Designing a minibinder against a SIMPL domain-containing protein

The target was a SIMPL domain-containing protein from Alphaproteobacteria, possibly just one domain of it.

Target sequence: MKMRLLGLGALTLGFAPPLAAQTEMARPSIAANETILRVQGTGRIAAVPEVMTITLGVVTTGESAAAALDANNRKLAPVIAALREAGIPPEQIQTSGLSVDPQFADTRNASADRILGFRASSAVTVESRDLASAGDLVSALFDAGANSISGPEFAVAEENVERLTRRAEAEALREARAQADATASALGMRVARVLLVSDSQVQLGRGSGSIVVTGARIAQTPIEPGEITIEARYGLEFALVPLPGR

The site lay along the target's helix from Leu131 to Asp143 and the neighbouring strands and loops, including Asn147 to Phe154. The binder had 93 residues.

Starting binder: RRWEWSTIEINADLDPDDEDSVKEFSELVAEAVKEALGEDFKPNYELFPAPGSPDRYTLKLPAKNGKSKAFVQVELLPGGRARLFIMDLVKDQ

Predicted starting complex, target first:
């Protein structure tokens, strides 16, 4: 079997560029006169809460799996009825799957031993745009038979999420470019091109570390109603070049 | 009427499988709720895991006067601490 050499290496007597001038071959590649600048841009949009989501649990027990499940179904019906009496349309009510688990005499021996009974669990998730009624709703559902709760969680309406997210992202990108321009100018340089844009990081919430103490009905100064802060962050890398005549 | 709530942190540890731990914890929660809402509440020794959250529990605390109630979501924190999210559901408006 014959091996064939493919072509001749080009022999040059010209300048070999300095190793530093051939650019770092990490990602991305830069030209010899370029400097990398890394910035993080942040954009913040304030929004009023429009929707709440509440998840309620119904937990029952029984001597058998069938008894626990049957008790759960009976206890769940009044909870659903209470939601309808509160004016929650059926399309805003989502019942999770019903599950049952054995209860063991000793959790250390759960895999081997006696079953004391069975526990059935179900959950009901409610979405509502009537934020003012949340307290009365929770009260009514506990009175009807719910025995655990998660939420309420407040959010912007789904139809507004994309629009508000894009606004926050646009502000984050504008802020990052403004930082890059200011830094480049202070160095006698300008932004030549964008090298990298990270994935956006978006946070929907009431802001970091805020505690809202409102309507506790105690003799304290009222706190203004919270807004949801939608925050977007980008990491960007820019190539800077010297200004002309410098 | 708007949803309004208070958040406080307490030094309290909970073993949900230990009846004495549950009793002591529930009494600390009732005292903390009294400080937050300015009203006496009865301890509740029934703790229910919050849906989908193994470190969170729910308590319903009736007022000692029988006319109001508070709902408390408990988040267990490292170091034997707990965060209480107290929902003020005042019956008198």
């Amino acid at each position: 079997m014959k091996m064939r050499l493919l072509g001749l290496g080009a022999l040059t007597l010209g300048f070999a560029p300095p190793l530093a001038a051939q650019t770092e071959m990490a990602r991305p590649s830069i030209a010899a006169n370029e400097t990398i600048l890394r910035v993080q841009g942040t954009g913040r949009i304030a929004a009023v809460p429009e929707v709440m989501t509440i998840t309620l649990g119904v937990v029952t027990t029984g001597e058998s799996a069938a008894a626990a499940l049957d008790a759960n179904n009976r206890k769940l019906a009044p909870v659903i009825a209470a939601l309808r009496e509160a004016g929650i349309p059926p399309e805003q009510i989502q019942t999770s799957g019903l599950s049952v688990d054995p209860q063991f005499a000793d959790t250390r021996n759960a895999s081997a031993d006696r079953i004391l009974g069975f526990r059935a669990s179900s959950a009901v998730t409610v979405e509502s745009r009537d934020l003012a009624s949340a307290g009365d709703l929770v009260s009514a559902l506990f009175d009807a038979g719910a025995n655990s709760i998660s939420g309420p969680e407040f959010a912007v309406a789904e139809e507004n999420v994309e629009r508000l997210t894009r606004r926050a992202e646009a502000e984050a990108l504008r802020e990052a470019r403004a930082q890059a321009d200011a830094t480049a100018s202070a160095l006698g340089m300008r932004v030549a091109r964008v090298l990298l844009v990270s994935d956006s990081q978006v946070q929907l919430g009431r802001g970091s570390g805020s505690i809202v103490v409102t309507g506790a009905r105690i003799a304290q100064t009222p706190i203004e109603p919270g807004e949801i802060t939608i925050e977007a962050r980008y990491g960007l890398e820019f190539a800077l070049v010297p200004l002309p005549g410098r | 009427r708007r949803w309004e709530w208070s958040t406080i942190e307490i030094n309290a540890d909970l073993d949900p499988d230990d009846e004495d731990s549950v009793k002591e914890f529930s009494e600390l929660v009732a005292e903390a709720v009294k400080e937050a809402l300015g009203e006496d509440f009865k301890p509740n020794y029934e703790l229910f895991p919050a849906p989908g959250s193994p470190d969170r529990y729910t308590l319903k605390l009736p007022a000692k006067n029988g006319k109001s109630k508070a709902f408390v979501q408990v988040e267990l924190l490292p170091g034997g601490r707990a965060r209480l999210f107290i929902m003020d559901l005042v019956k008198d408006q």

At the outset, binder Trp3, Phe71 and Leu89 rested on that helix, while Arg1 and Lys69 formed salt bridges with target Asp136 and Asp143, respectively. All structures and effects here came from computer prediction, not measurement, and real binding may differ. Each variant was built on and compared with the best design so far, the current lead.

1. Phe48Arg was predicted to weaken binding. The phenylalanine, in a binder loop, had rested against target Asn147, and with arginine there the binder could not be placed reliably. A flexible, charged side chain was probably a poor substitute for the flat ring.

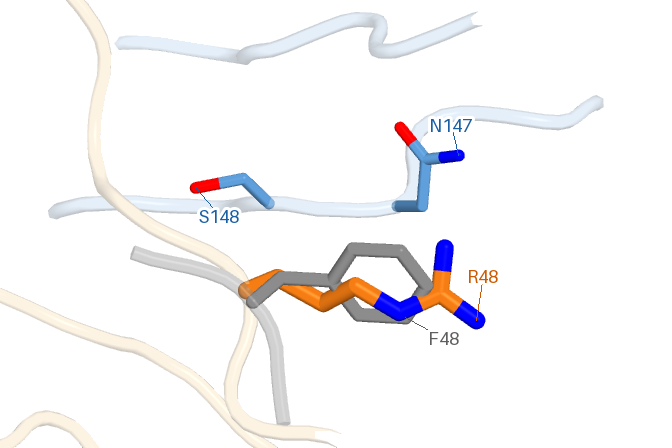
Phe48Arg beside target Asn147 and Ser148, with the old side chain gray, the new one orange and target residues blue. Each close-up shows one of several predicted models, with close polar atoms joined by dashes; the text counts only contacts that most of the models share.

2. Ala36Lys left predicted affinity about the same. Neither residue at this position in the binder's first helix touched the target consistently. The binder shifted, and contact with target Pro152 passed from its Met87 to its Trp5, apparently an even trade. The starting design remained the current lead.

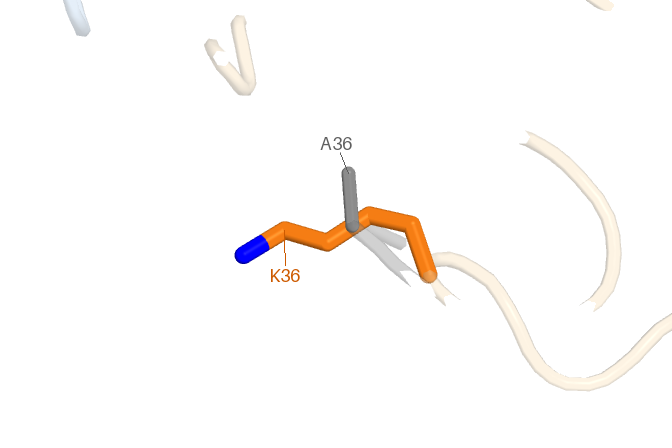
Ala36Lys, with no target residue near enough to draw.

3. Phe85Thr was expected to make little difference and was not kept. This position on the binder's fourth strand had no lasting target contact before or after. Elsewhere, binder Asp15 came near the similarly charged target Asp106, with no evident cost.

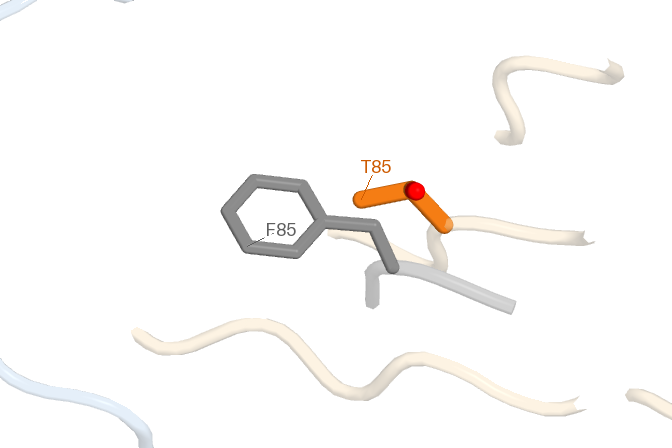
Phe85Thr, with no target residue in range.

4. Arg2Glu was also predicted to be neutral, so the current lead stood. Neither side chain at this first-strand position engaged the target steadily, which probably explains why even reversing the charge mattered so little.

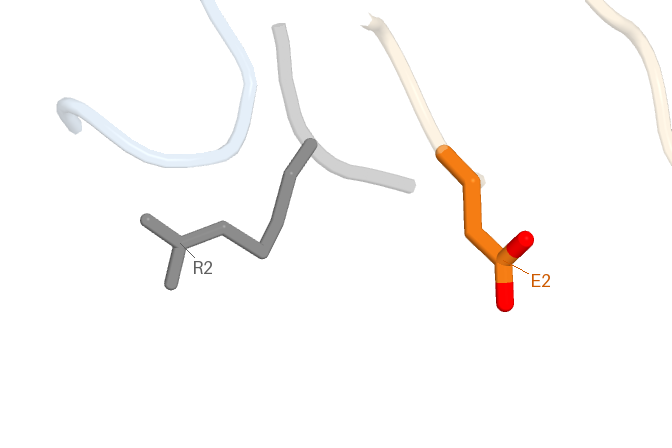
Arg2Glu, with the old binder overlaid on the new pose and no target residue nearby.

5. Trp5Leu/Ser53Lys brought a predicted gain and became the current lead. On the first strand, Trp5 had lain against target Phe154 and Arg206; the smaller leucine instead met target Ile223, adding a hydrogen bond between their backbones. In a binder loop, Lys53 grazed target Ser150, where serine had made no steady contact. Binder Trp3 gained a hydrogen bond to the target's Leu131 backbone, and binder Met87 traded target Pro152 for Ala134 and Val138. The interface may have settled more snugly, but neither mutation could be credited alone.

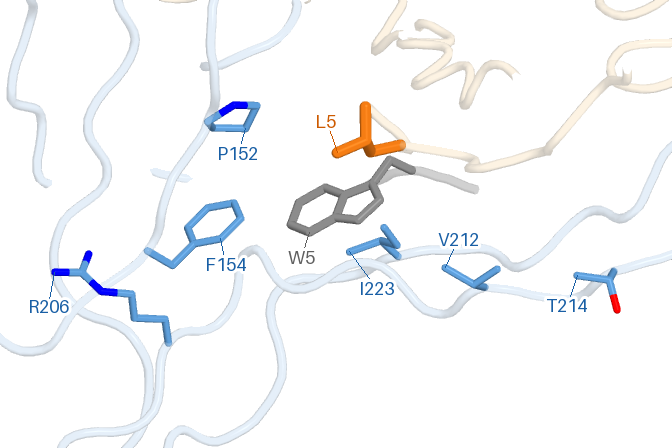
Trp5Leu among target Pro152, Phe154, Arg206 and Ile223.

6. With Glu9Arg, predicted affinity was lower. The glutamate, on the first strand, had only brushed target Val213, Thr214, Arg217 and Ala219, yet the variant had no dependable binding position. Placing a positive charge near Arg217 may have been unfavourable, though such light contacts were thin evidence.

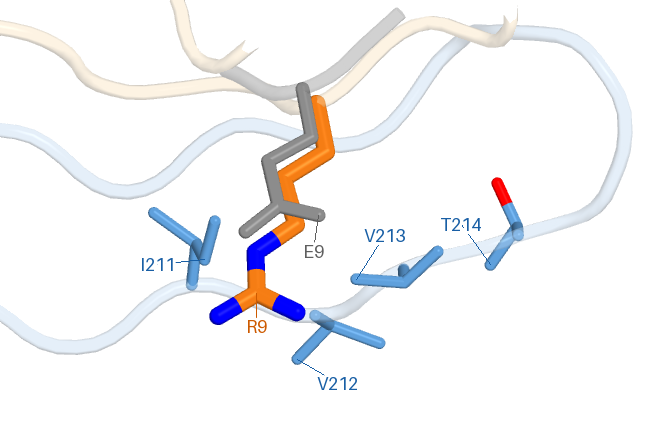
Glu9Arg alongside target Ile211, Val212, Val213 and Thr214.

7. Ala36Lys, now on the newer background, was predicted to strengthen binding and was carried forward. Alanine had just reached target Gln220, whereas lysine had no stable partner. As the binder moved, its Thr58 lost contact with target Phe142 and its Phe71 with target Ser139. These contacts did not explain the gain, but the same mutation clearly fared differently on different backgrounds.

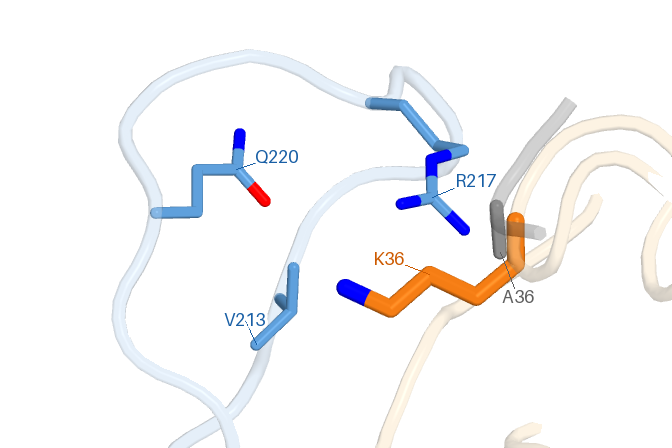
Ala36Lys near target Val213, Arg217 and Gln220.

8. Phe48Tyr produced a large predicted loss. In the current lead, this loop phenylalanine sat against target Val59, and with tyrosine the model found no convincing arrangement. Tyrosine adds only a hydroxyl, so the spot may have lacked room or a partner for a polar group.

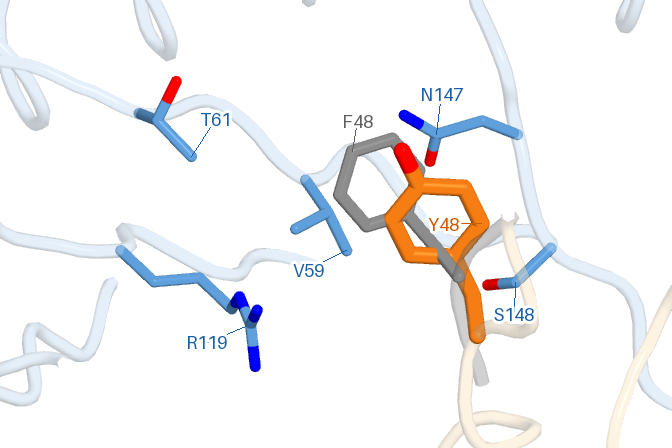
Phe48Tyr with target Val59, Thr61, Arg119, Asn147 and Ser148.

9. Arg1Ser was expected to hurt, and the current lead was retained. At the binder's N-terminus, arginine had leaned on target Asp136 and formed a salt bridge with it. Serine kept the contact in a shifted pose but offered a hydrogen bond instead, which on this background probably did not make up for the lost charge pair.

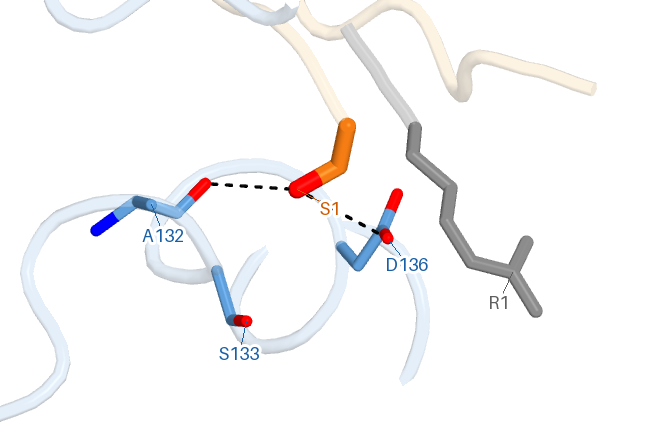
Arg1Ser near target Ala132, Ser133 and Asp136.

10. Predicted affinity was far lower for Arg1Phe/Phe48Met, and no trustworthy complex emerged. Phenylalanine could not reproduce the arginine's salt bridge to target Asp136, while methionine replaced the rigid ring on target Val59 with a flexible chain. Either mutation, or both, could have been responsible.

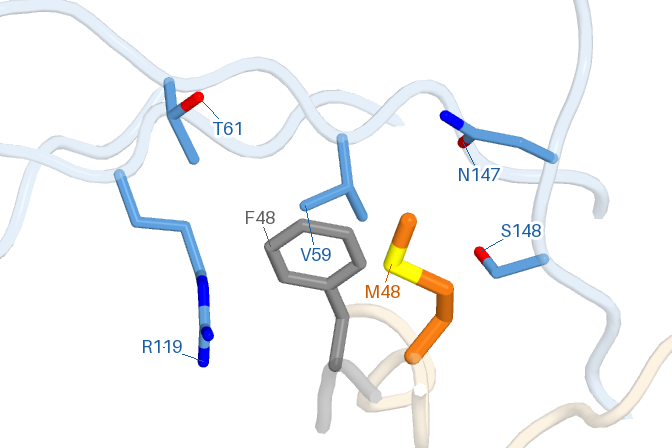
Phe48Met with target Val59, Arg119 and Asn147.

11. Tyr45Gln was predicted to weaken binding sharply, although this loop position had no regular target contact in either form. The binder shifted and its Arg1 stopped resting on target Asp136. New contacts also appeared, including binder Leu89 with target Phe142 and binder Lys36 with target Gln220, so the interface offered no clear explanation. Perhaps the tyrosine had supported the binder's own loop.

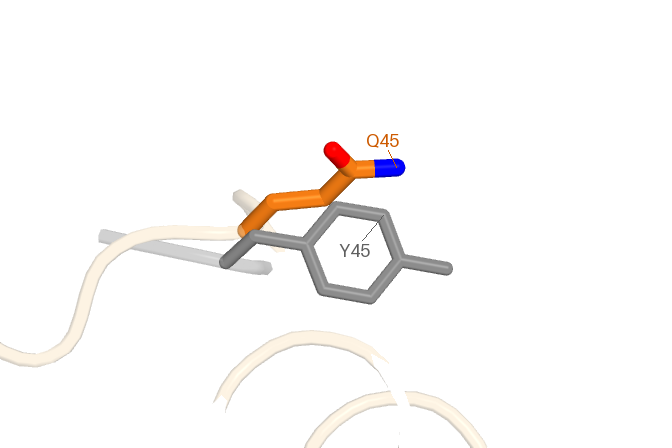
Tyr45Gln, with no target residue close enough to show.

12. Leu89Val was expected to help and gave the next current lead. From the fourth strand, leucine had touched Gly135, Val138 and Ser139 on the target helix; valine touched only Gly135. In the adjusted pose, binder Phe71 regained target Ser139, and binder Trp3 formed a hydrogen bond to the target's Ala132 backbone. The shorter side chain, which also suits strands, may have let its neighbours fit the helix better.

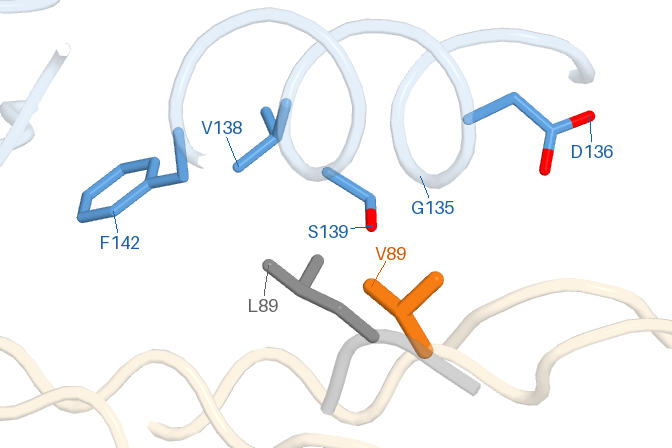
Leu89Val facing target Gly135, Val138, Ser139 and Phe142.

13. Leu5Asp caused a steep predicted loss. By then the leucine lay on target Pro152 and Phe154, and aspartate left the binder's placement uncertain. Tryptophan and leucine had both been accommodated here, suggesting that this nonpolar patch accepted different sizes more readily than a charge that would have to shed its water.

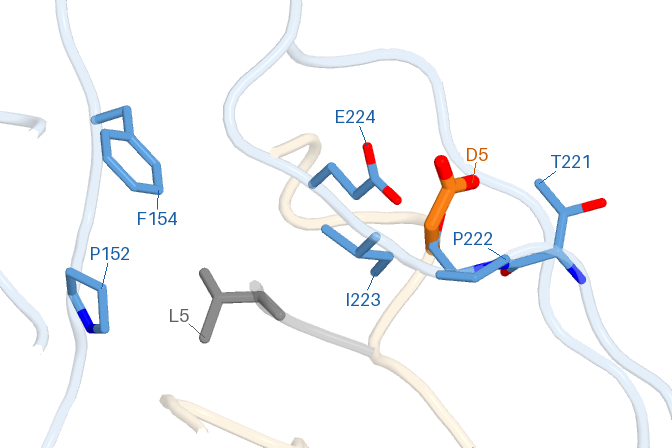
Leu5Asp, overlaid on the earlier design's pose, near target Pro152, Phe154 and Ile223.

14. Glu31Ile/Glu35Trp lowered predicted affinity and was dropped. Both positions, in the binder's first helix, lacked persistent target contacts before and after. The pose changed and binder Pro49 reached target Val59, which did not account for the loss. The new hydrophobic side chains had apparently found nothing on the target to cover.

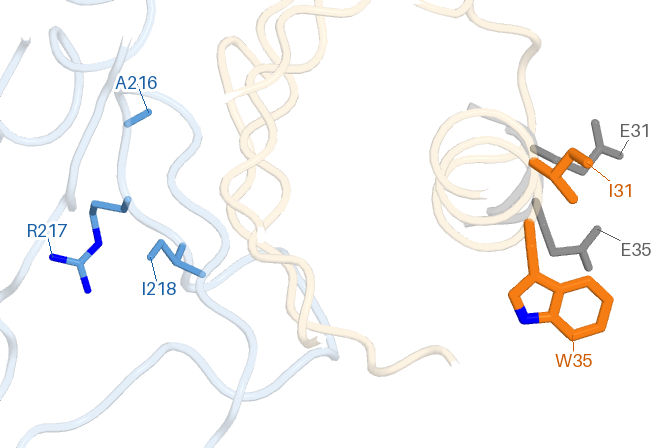
Glu31Ile and Glu35Trp with target Ala216, Arg217 and Ile218.

15. For Arg1Ser/Asp88His, predicted affinity was higher, and the pair was adopted. In the current lead, Arg1 no longer held the target steadily, so this time there was no stable salt bridge to give up. With the binder repositioned, Ser1 hydrogen-bonded to target Asp136 through both backbone and side chain. Position 88, on the fourth strand, had no steady target contact with either residue. The changed background might explain the contrast with variant 9, but a contribution from histidine could not be excluded.

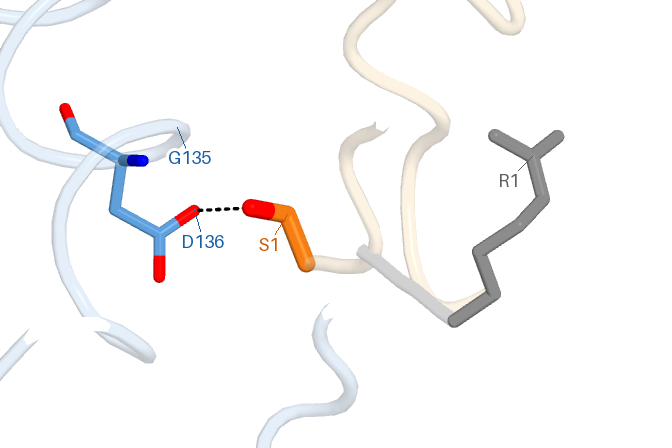
Arg1Ser beside target Gly135 and Asp136, with the old binder overlaid on the new pose.

16. Asn11Asp had no appreciable predicted effect and was left out. Neither residue at this first-strand position held on to the target. The binder moved and its Pro51 lost contact with target Ala123, seemingly at little cost.

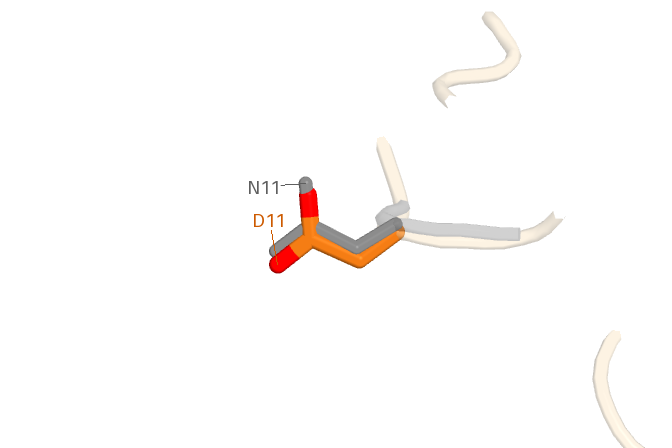
Asn11Asp, with the old binder overlaid on the new pose and no target residue within range.

The best design overall was variant 15, carrying Arg1Ser/Trp5Leu/Ala36Lys/Ser53Lys/Asp88His/Leu89Val. Its predicted binding was far stronger than that of the starting design, and its interface was modelled with confidence.

Final binder: SRWELSTIEINADLDPDDEDSVKEFSELVAEAVKEKLGEDFKPNYELFPAPGKPDRYTLKLPAKNGKSKAFVQVELLPGGRARLFIMHVVKDQ

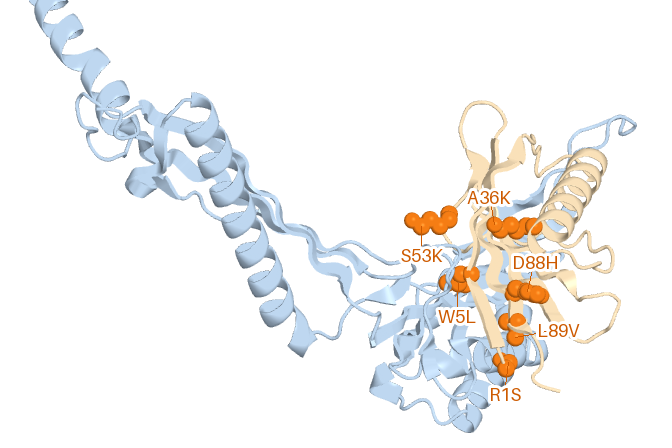
The final complex, with the target pale blue, the binder pale orange and the side chains that differ from the start as orange spheres.

What did this target want? The predictions favoured a nonpolar core, with binder Trp3, Phe71 and Met87 covering the target helix from Ala134 to Phe142 and a compact valine at binder position 89 facing Gly135. They favoured a hydrophobic side chain such as leucine at binder position 5, on target Pro152 and Phe154, and phenylalanine at position 48, against target Val59 and Asn147.

Polar contacts surrounded that core in the final model. Binder Trp3 and Leu5 made backbone hydrogen bonds with target Val213 and Ile211, and binder Thr58 and Gln73 bonded to the backbone of target Ile149 and Gly151. The target's Asp143 paired with binder Lys69, and its Asp136 with a polar residue at position 1, arginine or serine depending on the background. Several of these binder residues, including Trp3, Lys69 and Phe71, were never mutated, so their importance was inferred from contacts alone.

On the binder, the predictions argued against aspartate at position 5, arginine at 9, arginine or tyrosine at 48, and the hydrophobic pair at 31 and 35. They also favoured keeping Tyr45, even though it made no steady contact with the target.